A tryptophan sits on a strand of this site, between a lysine and a phenylalanine, offering a broad ring for a binder to lean against. It belongs to a cold shock domain-containing protein from an unclassified Streptomyces, and the binder is an antibody Fv. Every structure and binding effect described here comes from computer prediction, with nothing measured at the bench.

The target sequence: MPRGVVKWFSPEKRWGVIARKEEEPDARVDSVAIQGCFRDQGLRAGDRVVFDVIVDSEGVRAENVRRAGGCC

The starting design: VH: EVQLVESGGGVVQPGGSLRLSCAASGFTFSDSFMHWVRQAPGKGLEWVSVILFDPSLTYYADSVKGRFSISRDDSKNSLYLQMNSLRTEDTALYYCAKDLLLLPGGRFYGWYGMDVWGQGTTVTVSS VL: QSVLTQPPSASGTPGQRVTISCSGSSSNIGFGYVNWYQQLPGTAPKLLIYSNNKRPSGVPDRFSGSKSGTSASLAISGLQSEDEADYYCAAEEIPRGNVFGGGTKLTVL

The two are predicted to dock like this:
Amino acid sequence: MPRGVVKWFSPEKRWGVIARKEEEPDARVDSVAIQGCFRDQGLRAGDRVVFDVIVDSEGVRAENVRRAGGCC
Amino acid sequence: EVQLVESGGGVVQPGGSLRLSCAASGFTFSDSFMHWVRQAPGKGLEWVSVILFDPSLTYYADSVKGRFSISRDDSKNSLYLQMNSLRTEDTALYYCAKDLLLLPGGRFYGWYGMDVWGQGTTVTVSS
Amino acid sequence: QSVLTQPPSASGTPGQRVTISCSGSSSNIGFGYVNWYQQLPGTAPKLLIYSNNKRPSGVPDRFSGSKSGTSASLAISGLQSEDEADYYCAAEEIPRGNVFGGGTKLTVL
């Protein structure tokens, strides 16, 4: 399952960026893609997350973004 | 033409305070991430702080955390560094720098490189 | 002590190829992008390489970058006298922002 670390997330702008590993491009995360306990708390830099990767002509984005290692 | 001009450096005693300014022009400042980087005399580069285009998002090197505060005023295209409780080891040339940030569609979402630097402003902390 | 480790010096003669290494950890080079900066004497740093291996406009293609695991490398081919400078690697370190190497003084003999 794809994993990463949040680089930054702006609640005001309603999006942020997740770093992936091993030369994989960073993934965009929109607020609507956040699930679980992060949905109410928001993402912060350093949060460890798991997600689905969508790659299309607009770039790399994350869907179903939630805490790595389980629910809150 | 992208330009960054630092000001506000000077000589202060240990425990003193200074506020540095960086005037920006030639780009959409409100869409940028901005950095402070310092260089002690004869030494290498040390990253100090970044502020994102969301100004509530700020990060600091451990060496300055709790003493320095980065801020921005997008209406004045200005970046600031408030330096409190200064120490002799804070003596350096302080640069402001623009991150190579491209918004959606550009594929660069910040922290990808400091592509424009100012000339720096000198801070000397000595008795 | 820099978070990223570079050799303190390197040298070469005009026309040669020189490499400068940069060693980090899984929390920086292993996760984030690597940049390289050139600092000519008495001047501000200039972005030389970004996103591991990309060149900004105006940087000659004889400068190249690479990254593998927790290490990165800057290569300069066709060395010229104007390449004499200090070179710094830098990487993201989540969540702290950015970290620099200690710098490498390149001498062109």

Residues are numbered sequentially along each chain, without an antibody numbering scheme. The tryptophan is target W8, and at the start heavy-chain F33, L52 and F53 gather around it. Nearby on the target are K7, a loop carrying S10, and an acidic stretch from E22 to D26. Each variant makes one substitution in the current lead, initially the starting design, and is compared with it.

Q: What does heavy-chain F33->Q do in CDR-H1?

A: Computed binding goes down. The phenylalanine rests against target W8, while the glutamine variant cannot be placed reliably. A flexible polar amide is probably a poor stand-in for a ring beside tryptophan.

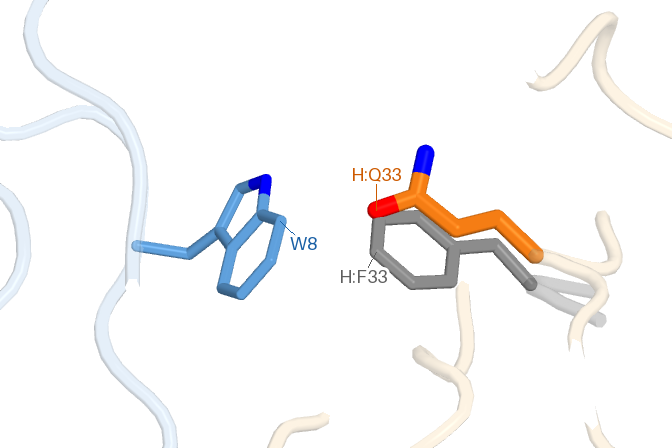
Heavy-chain F33->Q beside target W8, with the old side chain gray, the new one orange and target residues blue. These views use one predicted model apiece and draw its polar contacts as dashes; the description keeps to bonds found in a majority of the models.

Q: How does light-chain Y33->F fare in CDR-L1?

A: Computed binding holds steady, so the tyrosine stays. It lies against target D26 and hydrogen-bonds to its backbone, whereas phenylalanine, lacking the hydroxyl, only grazes D26. That hydrogen bond seems to contribute little.

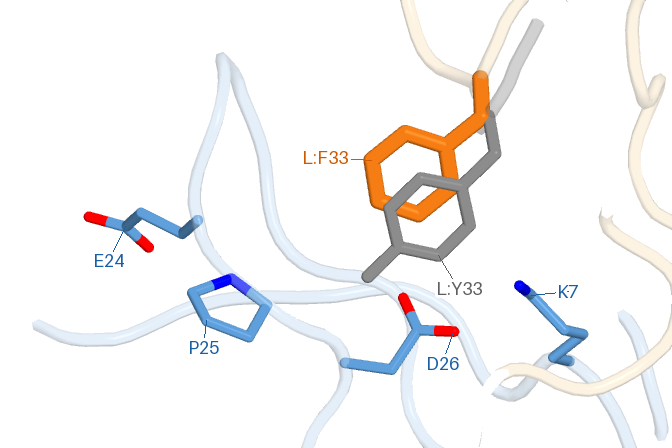
Light-chain Y33->F near target E24, P25 and D26.

Q: What about heavy-chain Y109->W in CDR-H3?

A: Computed binding is essentially unchanged, and the substitution is not kept. Tyrosine touches target W15 and V17; tryptophan keeps V17 but exchanges W15 for D26 and A27. It looks like an even trade.

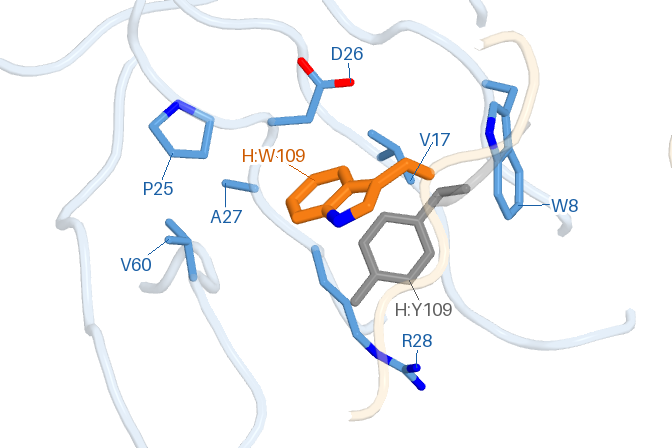
Heavy-chain Y109->W among target V17, D26 and A27.

Q: And heavy-chain L52->W in CDR-H2?

A: Here computed binding goes down sharply. Leucine sits against target W8, and with tryptophan in its place the prediction finds no dependable arrangement. The double ring may be too bulky for this spot.

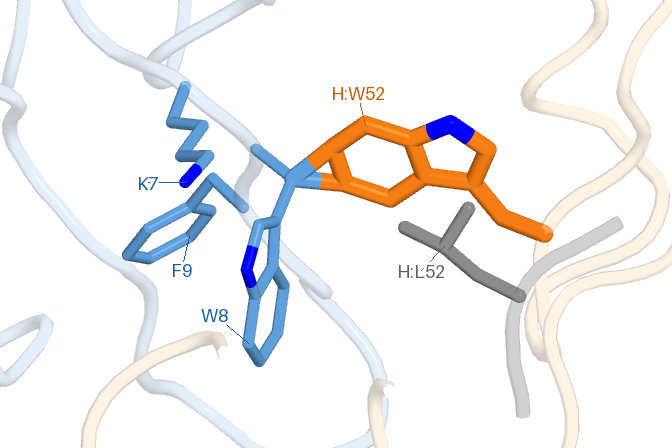
Heavy-chain L52->W next to target K7, W8 and F9.

Q: What happens with light-chain Y33->R?

A: Computed binding goes up, and this variant becomes the current lead. In place of the tyrosine's hydrogen bond to the target D26 backbone, arginine forms a salt bridge with D26 and a hydrogen bond to the backbone of E24. A positive charge plausibly suits this acidic loop better than either neutral ring.

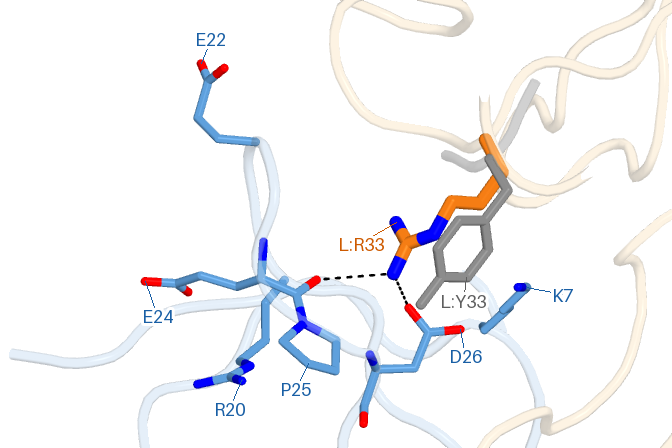
Light-chain Y33->R facing target E22, E24 and D26.

Q: What is the effect of light-chain N98->W in CDR-L3?

A: Computed binding stays level, and the lead is unchanged. Neither side chain makes lasting contact with the target. Elsewhere, light-chain P95 reaches target G46 and light-chain R33 comes near the like-charged target K7, to no evident net effect.

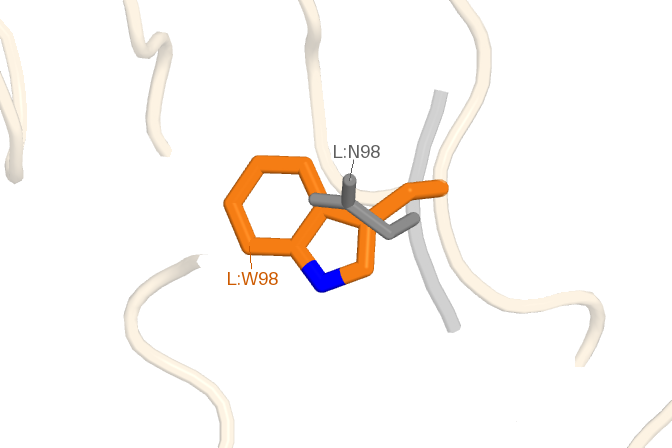
Light-chain N98->W, with no target residue close enough to draw.

Q: How does heavy-chain W111->Y play out in CDR-H3?

A: There is no real change in computed binding, so tryptophan remains. It lies against target K7, which the smaller tyrosine only brushes, and heavy-chain Y109 shifts its contact from target W15 to D26. In this lead, either ring appears to serve.

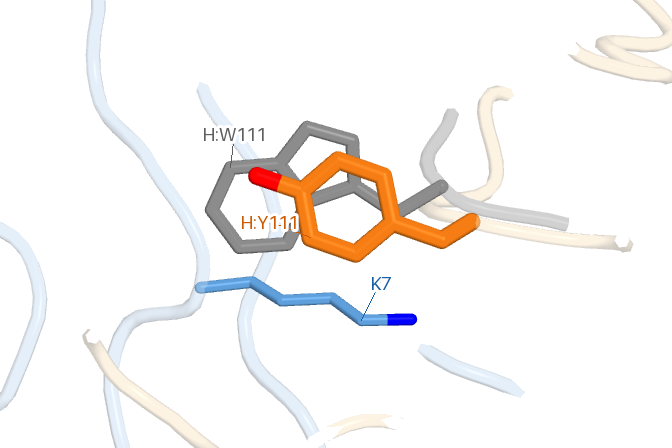
Heavy-chain W111->Y beside target K7.

Q: What comes of heavy-chain P104->I, in the same loop?

A: Computed binding goes up, making this the current lead. Proline has no consistent target contact, and isoleucine only skims target E58 and G59. The bigger changes are elsewhere: heavy-chain R107 now leans on target W15 and forms a salt bridge with D30, while heavy-chain Y109 loses a backbone hydrogen bond to target W8. Removing proline's backbone constraint may let the loop settle differently.

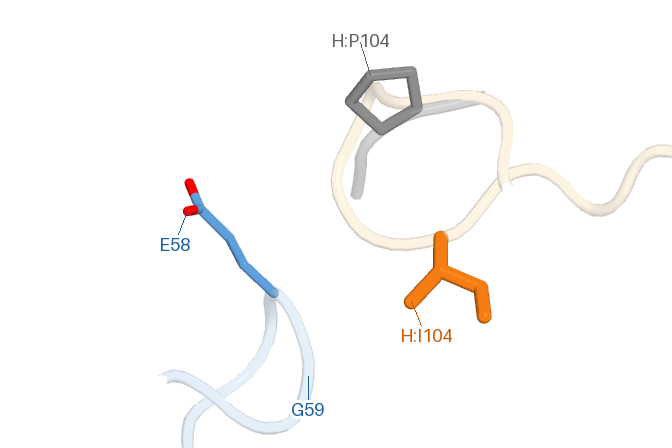
Heavy-chain P104->I near target E58 and G59, with the old binder laid onto the new pose.

Q: Where does heavy-chain D54->Y in CDR-H2 leave the design?

A: Computed binding goes down a long way. Aspartate nestles against target S10 and hydrogen-bonds to it, despite the like charge of target E12 nearby. Tyrosine removes that charge but loses S10 and hardly reaches E12, and heavy-chain F53 slips off target W15. The short polar contact seems to matter more than the repulsion.

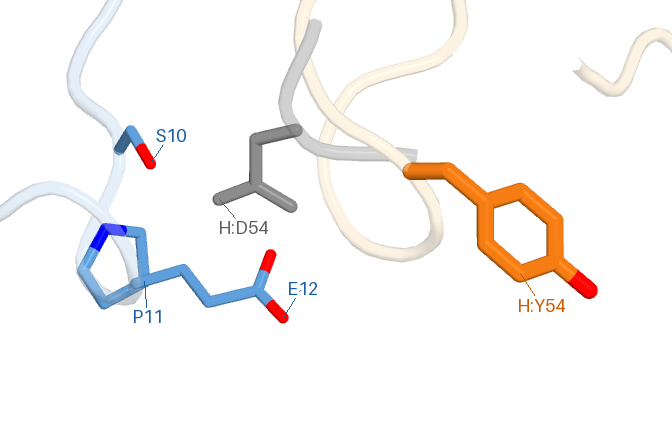
Heavy-chain D54->Y by target S10, P11 and E12.

Q: What does heavy-chain L57->E do nearby?

A: It sends computed binding down steeply. Leucine covers target S10, while glutamate touches P11 instead; heavy-chain W111 also gains contact with target W8. A likely cost is replacing a hydrophobic cover with another negative charge near heavy-chain D54 and target E12.

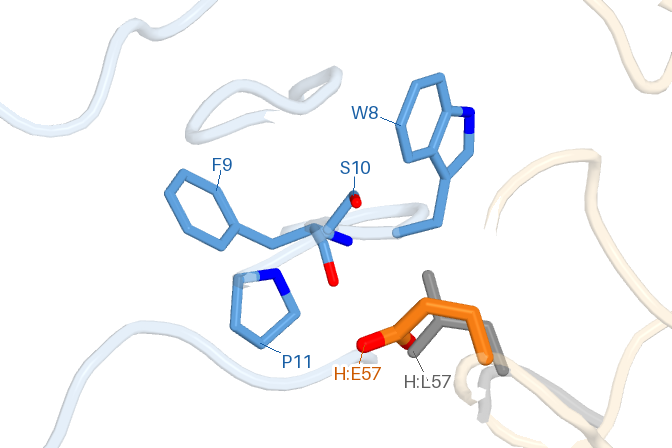
Heavy-chain L57->E alongside target W8, S10 and P11.

Q: How about heavy-chain L52->F?

A: Computed binding goes far down. Both leucine and phenylalanine touch target W8, so the contacts alone do not explain the drop. Together with the tryptophan variant, it suggests a space that fits leucine but not an aromatic ring.

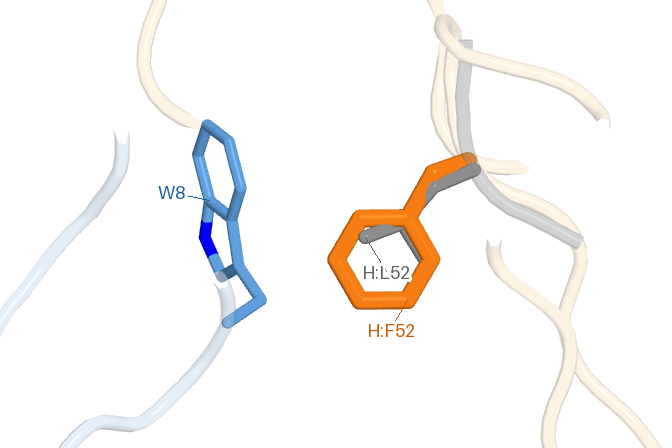
Heavy-chain L52->F against target W8.

Q: What follows from heavy-chain W111->E?

A: Computed binding goes down. Tryptophan's contact with target K7 disappears, and glutamate forms no stable contact of its own, despite its opposite charge. The loop's other contacts rearrange: heavy-chain R107 leaves target W15 for E58, L103 takes up W15, and G106 makes a backbone hydrogen bond to target R28. A ring along the lysine is apparently more useful here than an acid.

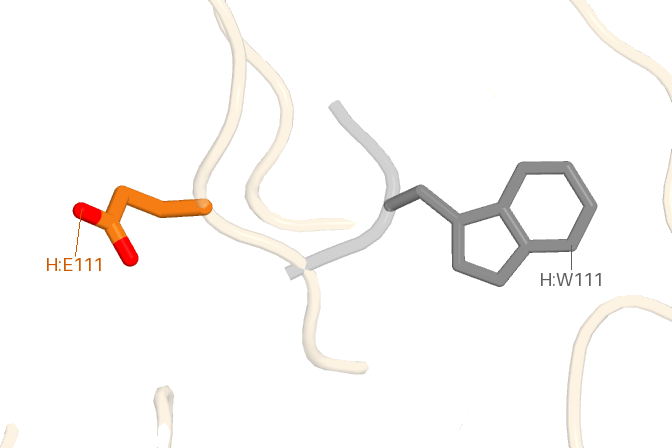
Heavy-chain W111->E, with the old binder laid onto the new pose and no target residue close enough to draw.

Q: What does the one extra carbon of heavy-chain D54->E do?

A: With it, computed binding goes down. Glutamate preserves the hydrogen bond to target S10 and adds one to the backbone of E12, whose like charge is still close. However, heavy-chain F53 loses target W15, and light-chain K67 loses target E22. Both replacements for D54 cost the W15 contact, hinting that a longer side chain disturbs how the loop sits.

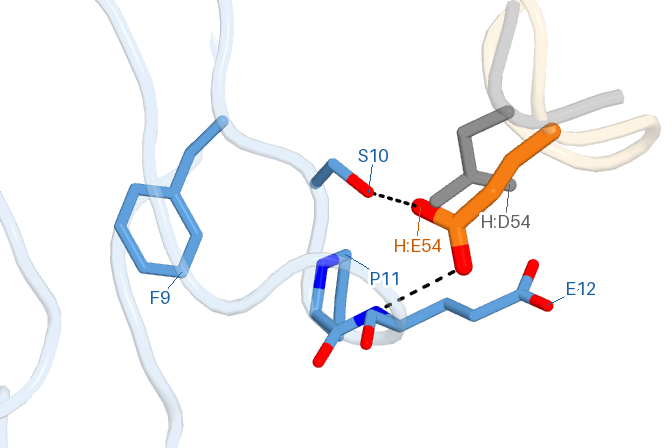
Heavy-chain D54->E by target S10, P11 and E12.

Q: How does light-chain E92->I fare in CDR-L3?

A: Computed binding goes up, and the variant takes over as the current lead. Glutamate's salt bridge with target K7 gives way to nonpolar contact with the same lysine. Heavy-chain Y112 also comes to rest on target D26, and light-chain P95 on target G46. Isoleucine may suit the lysine's hydrocarbon stem, and it removes an acid that sat close to D26 in the starting design.

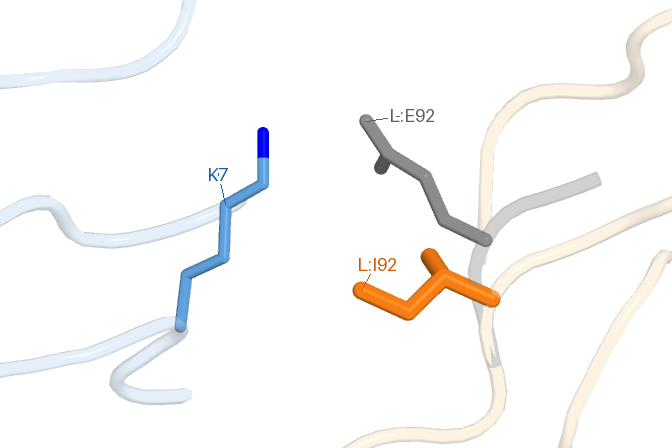
Light-chain E92->I beside target K7.

Q: What happens with heavy-chain Y112->P in CDR-H3?

A: Computed binding goes down heavily. Tyrosine lies against target D26 and hydrogen-bonds to it, while the proline variant yields no trustworthy pose. Proline has no hydroxyl to offer and restricts the backbone, and either could be responsible.

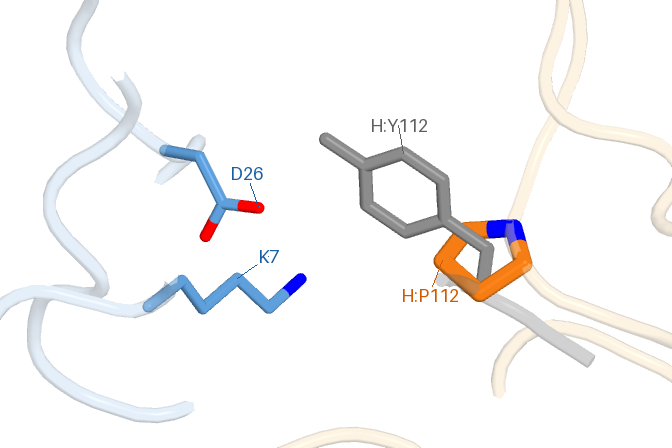
Heavy-chain Y112->P near target K7 and D26.

Q: What does heavy-chain W111->Y do in the current lead?

A: This time computed binding goes down. Tyrosine touches target K7 and W8, and light-chain I94 gains target A45, but the backbone hydrogen bond between W111 and K7 is gone. Heavy-chain Y112 also loses its hold on target D26, and Y109 its contact with target R28. The same substitution was neutral earlier, so tryptophan may now support neighboring contacts that developed as the lead changed.

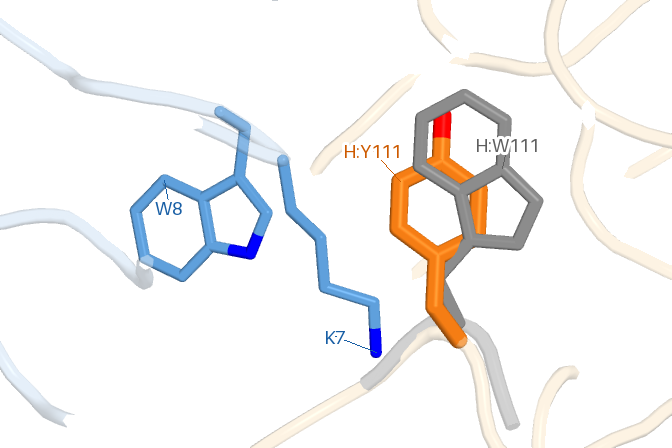
Heavy-chain W111->Y next to target K7 and W8.

Q: And heavy-chain F53->I in CDR-H2?

A: The result is that computed binding goes down. Phenylalanine spans target W8, K13 and W15, while isoleucine keeps only K13, and heavy-chain Y109 loses W15 too. Bridging the two tryptophans seems to take a broad, flat ring.

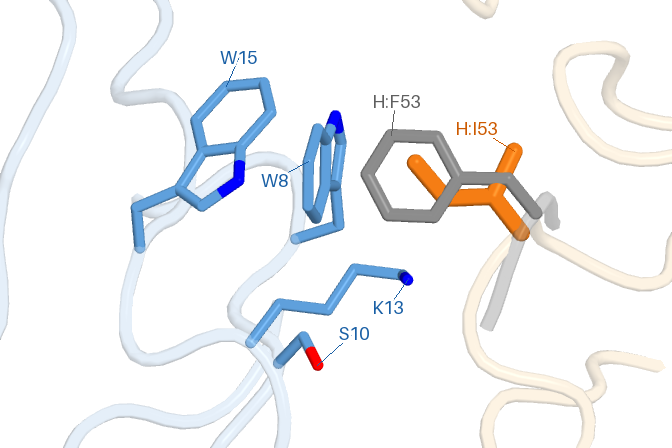
Heavy-chain F53->I among target W8, K13 and W15.

The best design overall carries light-chain Y33->R, heavy-chain P104->I and light-chain E92->I. Its computed binding is far above that of the start, and its interface is predicted with confidence.

Its sequence: VH: EVQLVESGGGVVQPGGSLRLSCAASGFTFSDSFMHWVRQAPGKGLEWVSVILFDPSLTYYADSVKGRFSISRDDSKNSLYLQMNSLRTEDTALYYCAKDLLLLIGGRFYGWYGMDVWGQGTTVTVSS VL: QSVLTQPPSASGTPGQRVTISCSGSSSNIGFGRVNWYQQLPGTAPKLLIYSNNKRPSGVPDRFSGSKSGTSASLAISGLQSEDEADYYCAAIEIPRGNVFGGGTKLTVL

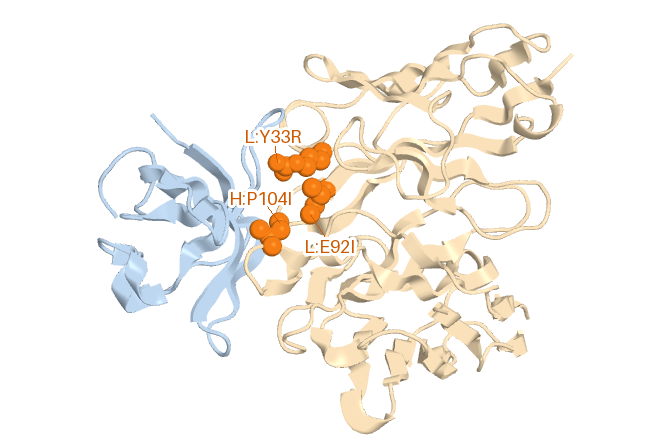
The final complex, with the target pale blue, the binder pale orange and side chains that differ from the start as orange spheres.

So what does this target want? Around its W8 and W15, the predictions favor a closely fitted hydrophobic cluster: rings at heavy-chain 33, 53 and 109, and leucine at 52. At target S10, they favor the short hydrogen-bonding heavy-chain D54, with nonpolar L57 beside it.

Along target K7, they prefer the nonpolar surfaces of heavy-chain W111 and light-chain I92 to acids. The acidic loop around target D26 is best met by arginine at light-chain 33 and a hydrogen-bonding tyrosine at heavy-chain 112. Isoleucine is favored over proline at heavy-chain 104, possibly because it lets R107 reach target W15 and D30.

The predictions disfavor aromatic bulk at heavy-chain 52, longer side chains at 54, glutamate at 57 or 111, proline at 112, and giving up the rings at 33 and 53.